# Side-chain replacements in a nanobody against a HIT domain protein

The target was a HIT (histidine triad) domain-containing protein from Eubacteriales, possibly one domain of a longer chain.

Target sequence: MMENTCIICAKQANSPDIVWQDELVSISHMVRHPDGTDNYLGYYMLETRRHVKGMYDATEEEMAAVGVMLRRLSRAMKQVLGAAHVYAFFIGEGVDHLHAHVVARYPDTPRAYWGPAVDEWPEAPRGSLKDIRKLDADIRNVLLEQPRDLD

Starting nanobody: QVQLQESGGGSVQPGGSLTLSCAASGYTFDIYYSGWFRQAPGKENEGVAAISNSGGSTTYADSVKGRFTISRDNAKDTVYLRMNSLKPEDTAIYYCASLLHIPRRLELREYWGQGTQVTVSS

Predicted structure:
């Protein structure tokens, strides 16, 4: 059922972009250019299912679920993508639905492109929608097989 | 950075059809998702349908499934809502919205059109 308050709510139902979705959290890969080959590989959006403006309005259960899934997703990203680091950015100034940008930094990323600038690195690993779907399948498999990895 | 303009609203009798259009201009390459929302008098805004920028992912409110179809034409930067079998309860101002991804700011931004009135009455 689609929530009625914002487009993040609206996009969360039965989407092929979704890698993981449970009662509390939704995860999907960013697809900026579905007809192009320049999409940064390893750029995930992690969102609460409920329309919650920010962390201060989320329940403890929701924030616990967010934290667990950030750990699980980041480990999957290191395993599948070979990421050297994984960022999680909570900013949220443009839409009132709690979300994080969860983004891989690759080993060869020049320091000038670290942090928010990783998607500006011209030589970053990039791909088509087809490449993203293959990546998502691999990430999903890791998430389904490691639900209790606490380390 | 993105302007959205709805058109195609109007008055129809129950059972009638209308197609709404939402033309986007500006930084349209940053659009990640688009959707239609509606607000009836005295009611809260509700999501009607959403579509990914590829068109491969669509969602619908239960109240409109089977009657409404969202689609997009990326060459024209336009999103459509085809509304069939209209009922009086579909009477509302319909708004187009887009969700943009702005990488430098690590930000999603939601932009809204001004709305177009749909009235279904006998």
């Amino acid at each position: 059922m689609m929530e009625n308050t914002c487009i993040i709510c609206a996009k969360q139902a039965n989407s092929p972009d979704i890698v993981w979705q449970d009662e509390l959290v939704s995860i999907s890969h960013m697809v900026r250019h579905p007809d192009g080959t320049d999409n940064y590989l390893g750029y995930y959006m992690l969102e609460t299912r409920r329309h919650v403006k920010g962390m201060y309005d989320a329940t403890e259960e929701e924030m616990a679920a967010v934290g667990v899934m950030l750990r699980r997703l980041s480990r999957a990203m290191k395993q599948v993508l070979g990421a050297a680091h994984v960022y999680a950015f909570f900013i949220g100034e443009g839409v009132d639905h709690l979300h994080a940008h969860v983004v891989a930094r690759y080993p060869d990323t020049p320091r000038a492109y670290w942090g928010p600038a990783v998607d500006e690195w011209p030589e970053a690993p990039r791909g088509s929608l087809k490449d993203i779907r293959k990546l998502d399948a691999d990430i999903r498999n890791v998430l389904l097989e490691q639900p209790r990895d606490l380390d | 950075q993105v302007q959205l303009q709805e058109s195609g609203g109007g008055s129809v009798q129950p059972g009638g059809s209308l197609t709404l259009s939402c033309a986007a201009s500006g930084y349209t390459f940053d659009i990640y998702y688009s959707g239609w929302f509606r607000q009836a008098p005295g009611k809260e805004n509700e999501g009607v349908a959403a579509i990914s920028n590829s068109g491969g992912s669509t969602t619908y409110a239960d109240s409109v499934k089977g009657r409404f179809t969202i689609s997009r034409d990326n060459a024209k930067d336009t999103v459509y809502l085809r509304m069939n079998s209209l009922k009086p309860e579909d009477t509302a101002i319909y708004y187009c919205a887009s969700l943009l991804h702005i990488p430098r700011r690590l930000e999603l931004r939601e932009y809204w059109g001004q709305g177009t009135q749909v009235t279904v009455s006998s």

The site took in the target's N-terminal helix around Ile7, the loops carrying its Pro16 and Arg32, strands bearing its Tyr43, Phe89 and His101, and its acidic Asp119 and Glu120. Below, target residues are labelled as such, and all others belong to the binder. Numbering is sequential along each chain and follows no antibody scheme.

All structures and binding effects here were computed, not measured, and may be mistaken. A script chose each variant's replacements and applied them to the parent sequence, meaning the best design so far.

## Gly35Leu and Arg109Glu

Gly35 in CDR1 grazed target Ile7, and Arg109 in CDR3 grazed target Gly94. With Gly35Leu and Arg109Glu, the binder was predicted to bind far less tightly. It had no reliable placement, so neither the added bulk nor the reversed charge could be singled out. The parent sequence stayed.

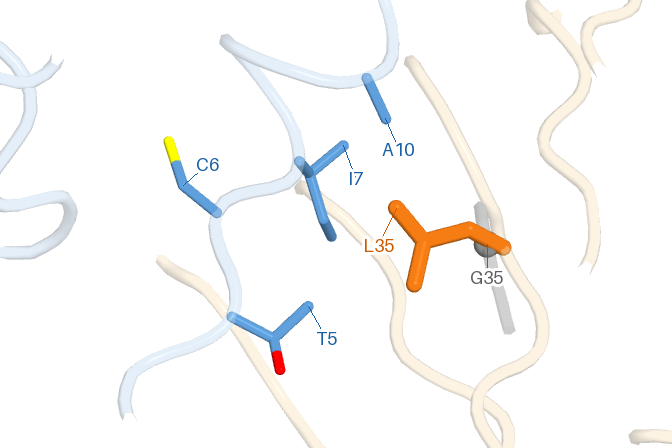
Gly35Leu near target Cys6, Ile7 and Ala10, with the old side chain gray, the new one orange and target residues blue. These views use one predicted model apiece and draw its polar contacts as dashes; the text goes by what most predictions agree on, which may be fewer bonds.

## Asp30Asn and Gly56Ala

Asp30 formed a salt bridge with target Arg32, while Gly56 in CDR2 brushed target Pro16. After Asp30Asn and Gly56Ala, predicted affinity was about level with the parent sequence, which was kept. Neutral Asn30 held no steady contact, Ala56 remained peripheral, and Arg104 lost its salt bridge to target Glu120. Neither ion pair seemed essential, perhaps because water competes well for such charges.

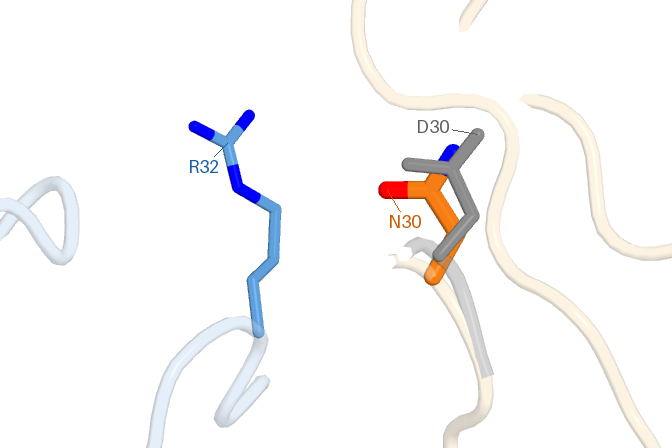
Asp30Asn beside target Arg32.

## Thr59Trp and Arg104Gln

Thr59 hydrogen-bonded to the backbone of target Ala10 and rested against target Ala13. Arg104 paired with target Glu120. Thr59Trp with Arg104Gln reduced predicted binding and was dropped. The complex was too uncertain to read, though tryptophan may have been too large for threonine's place beside the helix.

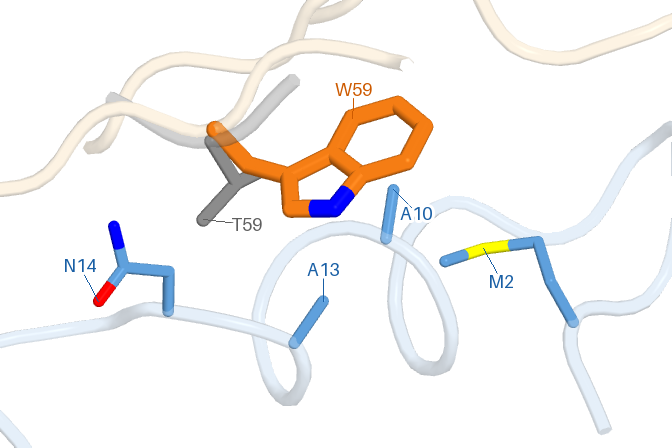
Thr59Trp among target Met2, Ala10, Ala13 and Asn14.

## Arg104Gly and Glu107Val

Arg104 lay against target Glu120, and Glu107 skimmed target Glu93, Gly94 and His101. With Arg104Gly and Glu107Val, the modelled binder held the target much less tightly and was discarded. No dependable pose emerged to show which replacement was responsible.

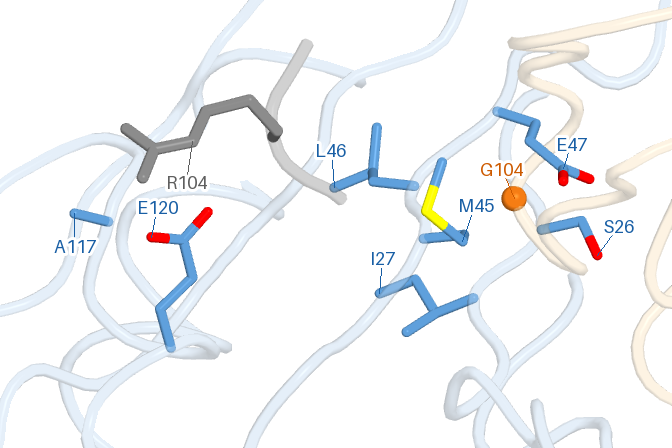
Arg104Gly, overlaid on the earlier design's pose, with target Met45, Glu47, Ala117 and Glu120.

## Ser54Gly and Glu107Arg

Ser54 sat against target Pro34, and Glu107 lay at the edge of the target's Gly94 loop. Ser54Gly and Glu107Arg brought a large predicted loss in affinity, with no settled pose, and were rejected. Both variants lacking Glu107 had fared badly, hinting at a role beyond its light contacts, but each carried a second change.

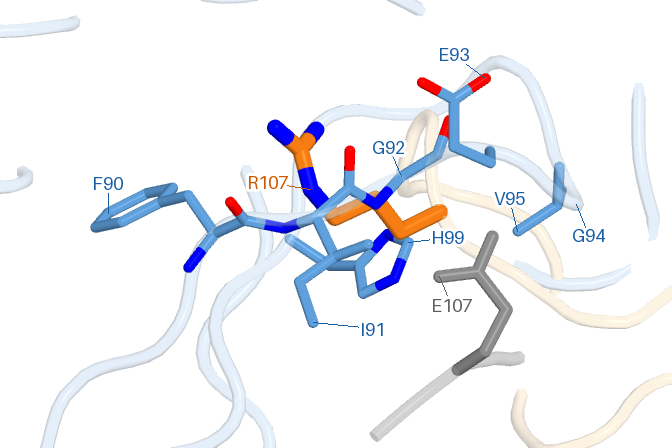
Glu107Arg, overlaid on the earlier design's pose, near target Glu93, Gly94 and Val95.

## Tyr33Thr and His101Trp

Tyr33 covered target Ile7 and Lys11 and hydrogen-bonded to target Ser15 and Asp17. The binder's His101 nestled against target Met30, Arg32 and Tyr43, hydrogen-bonding to the last two. Tyr33Thr with His101Trp sharply reduced predicted binding, so the parent sequence stood. The binder could not be placed with confidence. Threonine probably lacked tyrosine's reach, and tryptophan may not have fitted histidine's polar niche.

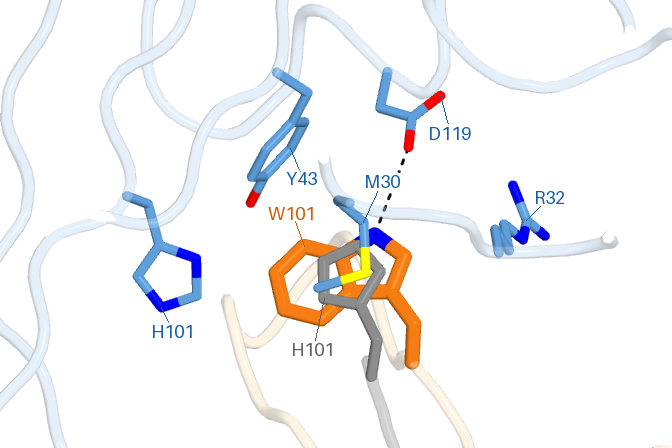
His101Trp among target Met30, Arg32, Tyr43 and Asp119.

## Gly56Tyr and Arg104Tyr

Gly56 only just reached target Pro16, and Arg104 bridged to target Glu120. With Gly56Tyr and Arg104Tyr, the binder was predicted to bind far more weakly and was set aside. Its position was unresolved, so crowding by either ring was only a guess.

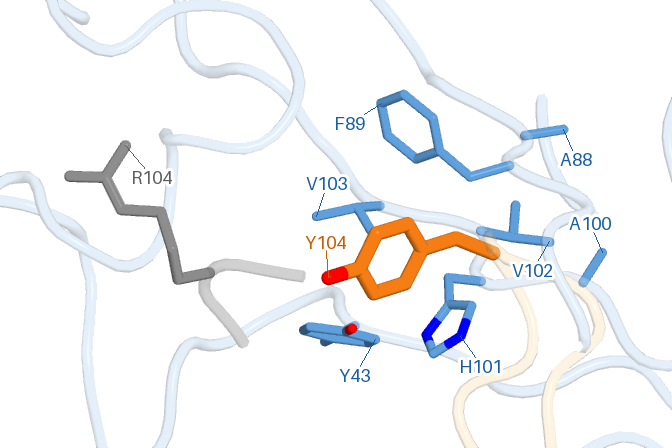
Arg104Tyr, overlaid on the earlier design's pose, near target Tyr43, Phe89 and His101.

## Ser34Tyr and Arg105Tyr

Ser34 made glancing contact with target Ile7, as Arg105 did with target Ile91. After Ser34Tyr and Arg105Tyr, computed affinity fell steeply, and neither was kept. No trustworthy pose remained, and the sparse original contacts did not explain the loss.

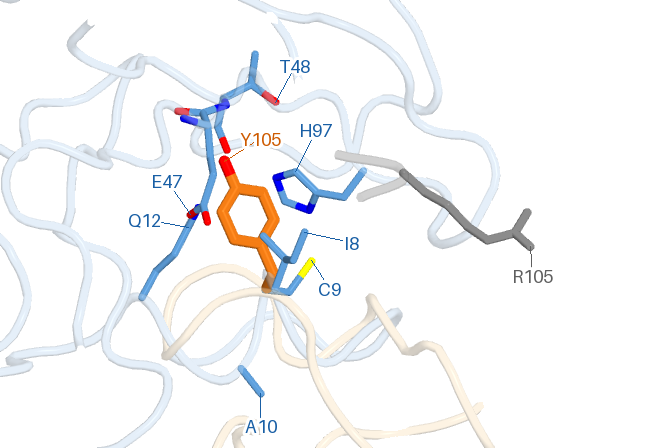
Arg105Tyr, overlaid on the earlier design's pose, near target Ile8, Cys9, Glu47 and His97.

## Ile31Gln and Arg104Gly

Ile31 had no steady target contact, while Arg104 had its salt bridge to target Glu120. Ile31Gln with Arg104Gly improved predicted binding and became the parent sequence. Gln31 also stayed clear of the target, but the Gly104 backbone hydrogen-bonded to target Asp119 and Glu120. Glycine may have let the loop approach more closely. The earlier loss with Arg104Gly therefore pointed toward its partner, Glu107Val.

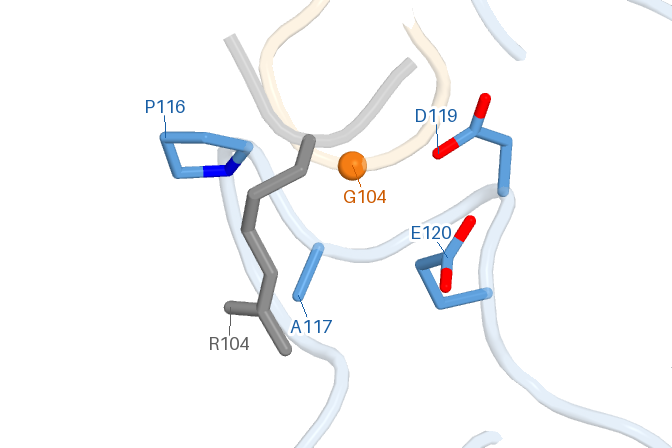
Arg104Gly beside target Pro116, Asp119 and Glu120.

## Phe29Lys and Leu106Ala

Phe29 made no lasting target contact. Leu106 lay against target Tyr43, Phe89, His101 and Pro116, with a backbone hydrogen bond to that histidine. With Phe29Lys and Leu106Ala, the binder was predicted to bind more tightly, and both were carried forward. Lys29 brushed target Arg32. Ala106 kept the backbone bond and its contacts with target Phe89 and His101, but gave up the others. Since contacts were lost elsewhere too, they offered no clear explanation for the gain.

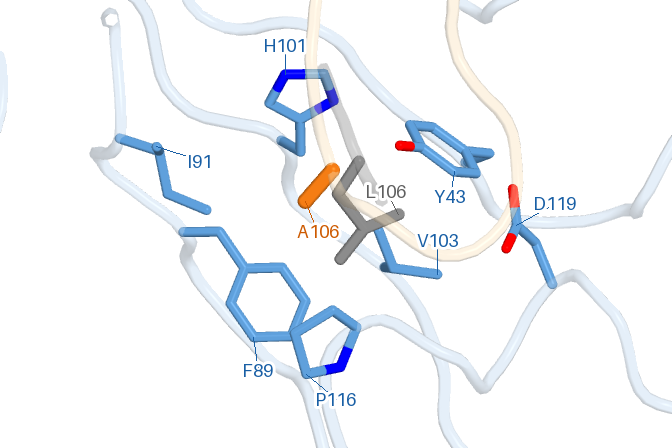
Leu106Ala among target Tyr43, Phe89, His101 and Pro116.

## Gly104Ser and Ala106Leu

Gly104 bonded through its backbone to target Asp119, and Ala106 met target Phe89 and His101. After Gly104Ser and Ala106Leu, predicted affinity dropped, leaving the parent sequence in place. Leucine regained target Tyr43 and Pro116, but Ser104 lost the backbone bond and Leu108 slipped off target His101. This stretch of CDR3 seemed to sit better with minimal side chains.

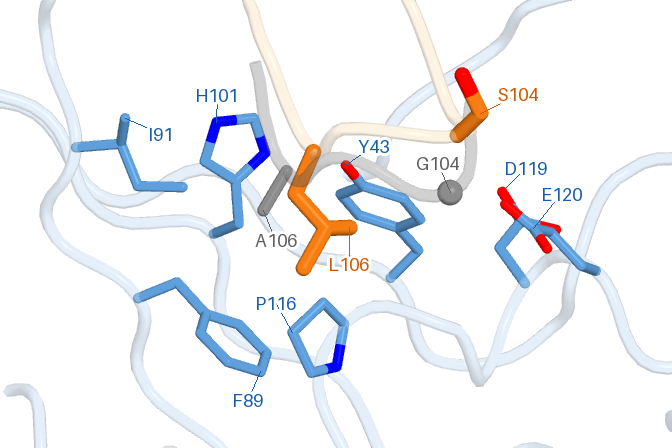
Ala106Leu and Gly104Ser near target Tyr43, Phe89, Pro116 and Asp119.

## Gly56Asp and Glu110Gln

Gly56 by now had no steady contact. Glu110 lay against target Cys6 and Ile7 and hydrogen-bonded to the backbones of target Ile7 and Gly94. Gly56Asp with Glu110Gln improved modelled binding and was adopted. Asp56 settled against target Pro16. Gln110 bonded to the backbones of target Thr5 and Ile7, letting go of target Gly94, and framework residues Phe37 and Asn45 gained contacts near the target's N-terminus. An amide can both donate and accept hydrogen bonds, which may suit exposed backbone, though neither change was tested alone.

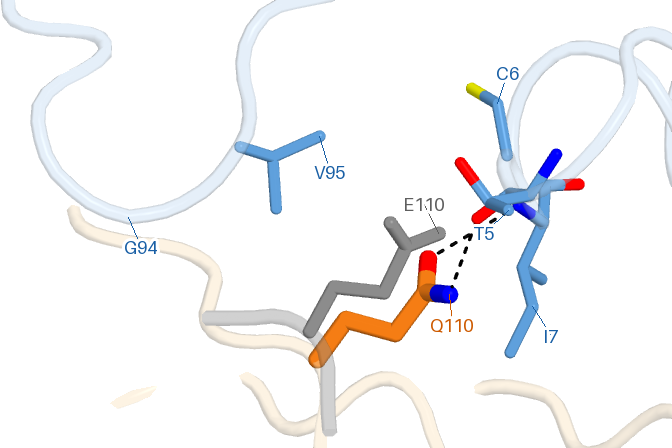
Glu110Gln beside target Thr5, Cys6, Ile7 and Gly94.

## Tyr32Asp and Leu99Pro

Tyr32 leaned on target Met30 and Met45, and Leu99 on target Ile7. With Tyr32Asp and Leu99Pro, the binder was expected to bind far less tightly and was not retained. No convincing pose was found. Aspartate was probably a poor partner for the methionines, and proline may have distorted the base of CDR3.

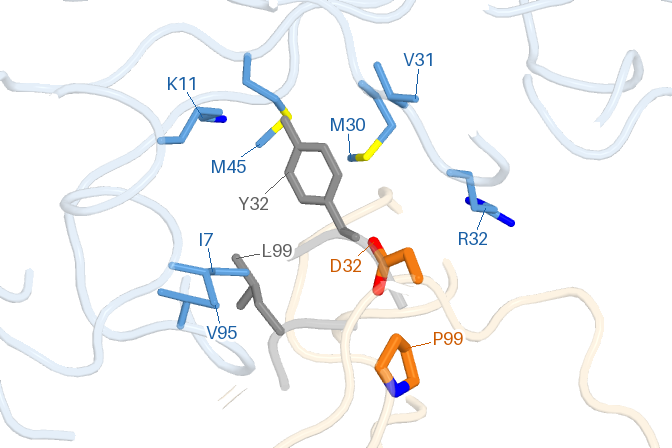
Tyr32Asp and Leu99Pro near target Ile7, Met30 and Met45.

## Asp56Asn and Leu108Thr

Asp56 rested on target Pro16, and Leu108 on target Met45, His99 and His101. After Asp56Asn and Leu108Thr, computed affinity declined, so the parent sequence held. Asn56 scarcely reached the proline. Thr108 met target Val95 and His99 and hydrogen-bonded to target His101, but left the methionine. Meanwhile the binder's His101 traded its bonds to target Arg32 and Tyr43 for one to target Asp119. The new polar contacts apparently did not repay that rearrangement.

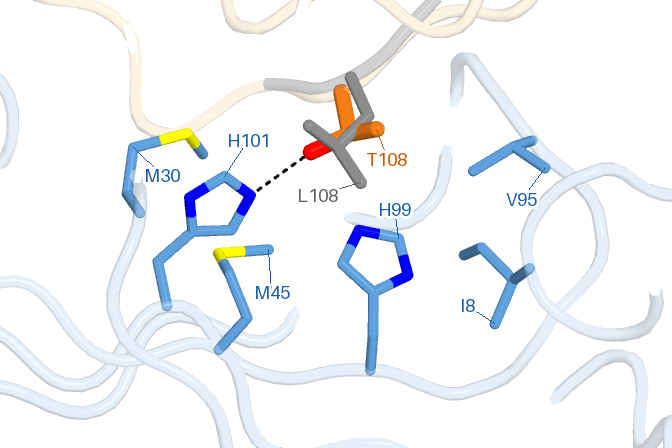
Leu108Thr among target Met45, Val95, His99 and His101.

## Ser54Ile and Leu99Phe

Ser54 touched target Pro34, and Leu99 touched target Ile7. Ser54Ile with Leu99Phe greatly reduced predicted binding and was rejected. Both larger side chains kept their partners, with Ile54 adding target Leu129 and Phe99 adding target Val95. However, Gln110 lost its bond to the target Ile7 backbone, and Asn45 left target Asn4. The extra bulk may have nudged the binder off the target's N-terminal segment.

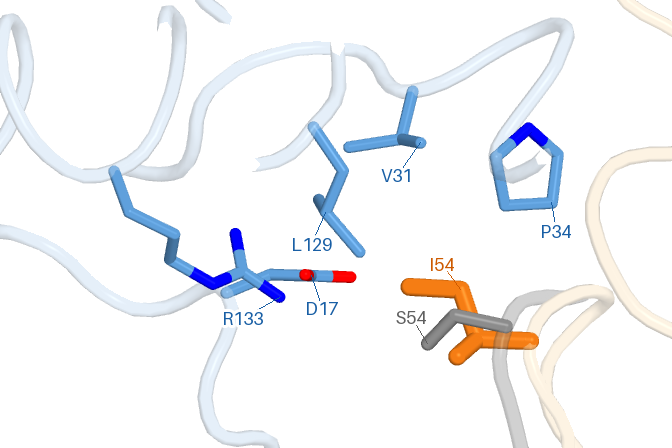
Ser54Ile near target Pro34, Leu129 and Arg133.

## Gln31Ile, Asn53Ser and Ser57Gly

Gln31 grazed target Arg32. Asn53 hydrogen-bonded to the backbones of target Val31 and Arg32 and touched target Pro34, while Ser57 bonded to target Ser15. With Gln31Ile, Asn53Ser and Ser57Gly, the binder was predicted to bind more tightly and became the parent sequence. Ile31 stayed marginal, Ser53 kept target Val31 and Pro34, and Gly57 only skimmed the target's Ser15 loop. Tyr32 and Tyr33 gained hydrogen bonds to target Ser28 and Ser15, respectively. A slimmer CDR2 may have let those tyrosines seat better.

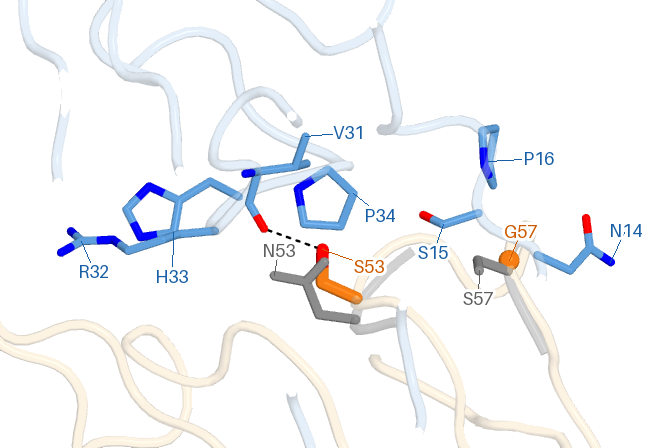
Asn53Ser and Ser57Gly near target Ser15, Pro16, Val31 and Pro34.

## Ser98Gly, Leu99Arg and Gly104Pro

Ser98 brushed target Ile7, Leu99 lay against it, and the Gly104 backbone bonded to target Asp119. After Ser98Gly, Leu99Arg and Gly104Pro, predicted affinity fell heavily, and all were discarded. The pose was indeterminate. Arginine would bring charge to a nonpolar contact, and proline has no backbone NH to donate, so either might have contributed.

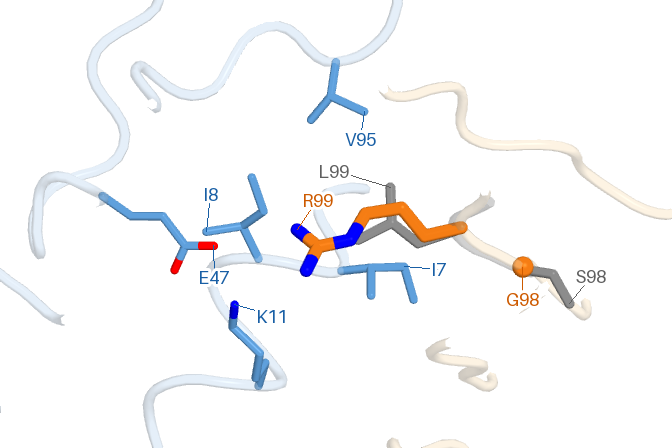
Leu99Arg and Ser98Gly near target Ile7, Lys11 and Val95.

## Thr59Leu and Gly104Arg

Thr59 bonded to the target Ala10 backbone and touched target Ala13 and Asn14, while Gly104 bonded to target Asp119. Thr59Leu with Gly104Arg strongly reduced predicted binding, and the parent sequence remained. Leu59 contacted target Met2, Ala10 and Ala13 but made no hydrogen bond. Arg104 recovered its salt bridge to target Glu120 and gave up the backbone bond. Those lost hydrogen bonds were plausibly worth more than what replaced them.

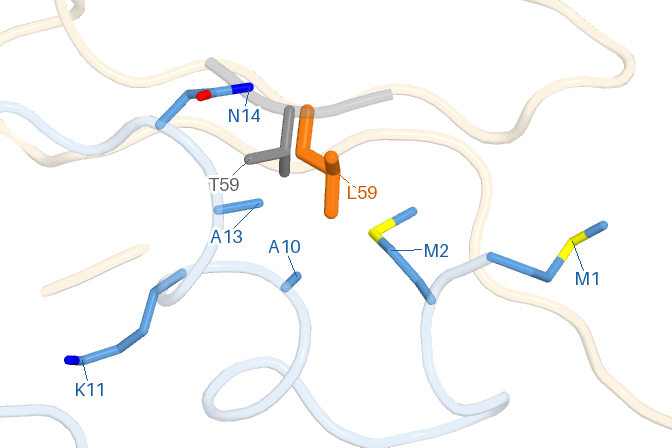
Thr59Leu among target Met2, Ala10, Ala13 and Asn14.

## The best design

The best design was the variant that introduced Asn53Ser and Ser57Gly and restored Ile31. It also carried Phe29Lys, Gly56Asp, Arg104Gly, Leu106Ala and Glu110Gln. It was predicted to bind far better than the starting nanobody, with a confidently modelled interface.

Final sequence: QVQLQESGGGSVQPGGSLTLSCAASGYTKDIYYSGWFRQAPGKENEGVAAISSSGDGTTYADSVKGRFTISRDNAKDTVYLRMNSLKPEDTAIYYCASLLHIPGRAELRQYWGQGTQVTVSS

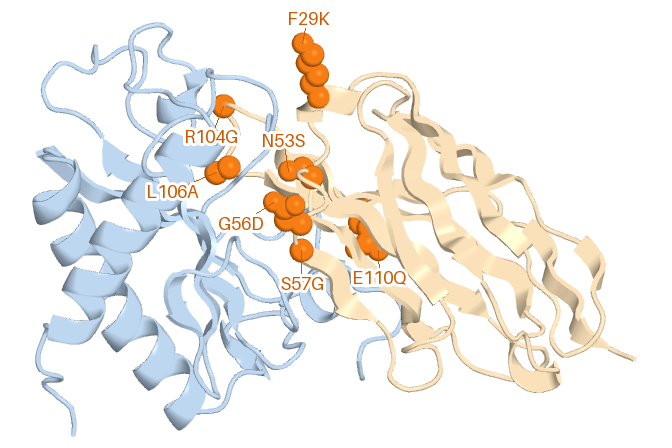
The whole final complex, with the target pale blue, the binder pale orange and side chains that differ from the start shown as orange spheres.

## What this target wants from a binder

The predictions favored nonpolar cover for target Ile7, supplied by Tyr33, Phe37 and Leu99, with tyrosines at 32 and 33 combining ring contacts and hydrogen bonds. They favored histidine at binder position 101, between target Met30, Arg32 and Tyr43, and leucine at 108 against target Met45. Exposed target backbone was best met by polar groups: Ser53, Thr59 and Gln110. Small residues suited positions 57, 104 and 106, the last two bonding through their own backbones, and aspartate suited 56.

The predictions disfavored bulk at 54, 59 and 99, tyrosines added at the margins, and replacing Glu107. Salt bridges and extra hydrophobic contacts did not by themselves mean better modelled binding. Because every variant changed more than one residue, these preferences remained inferences from combinations.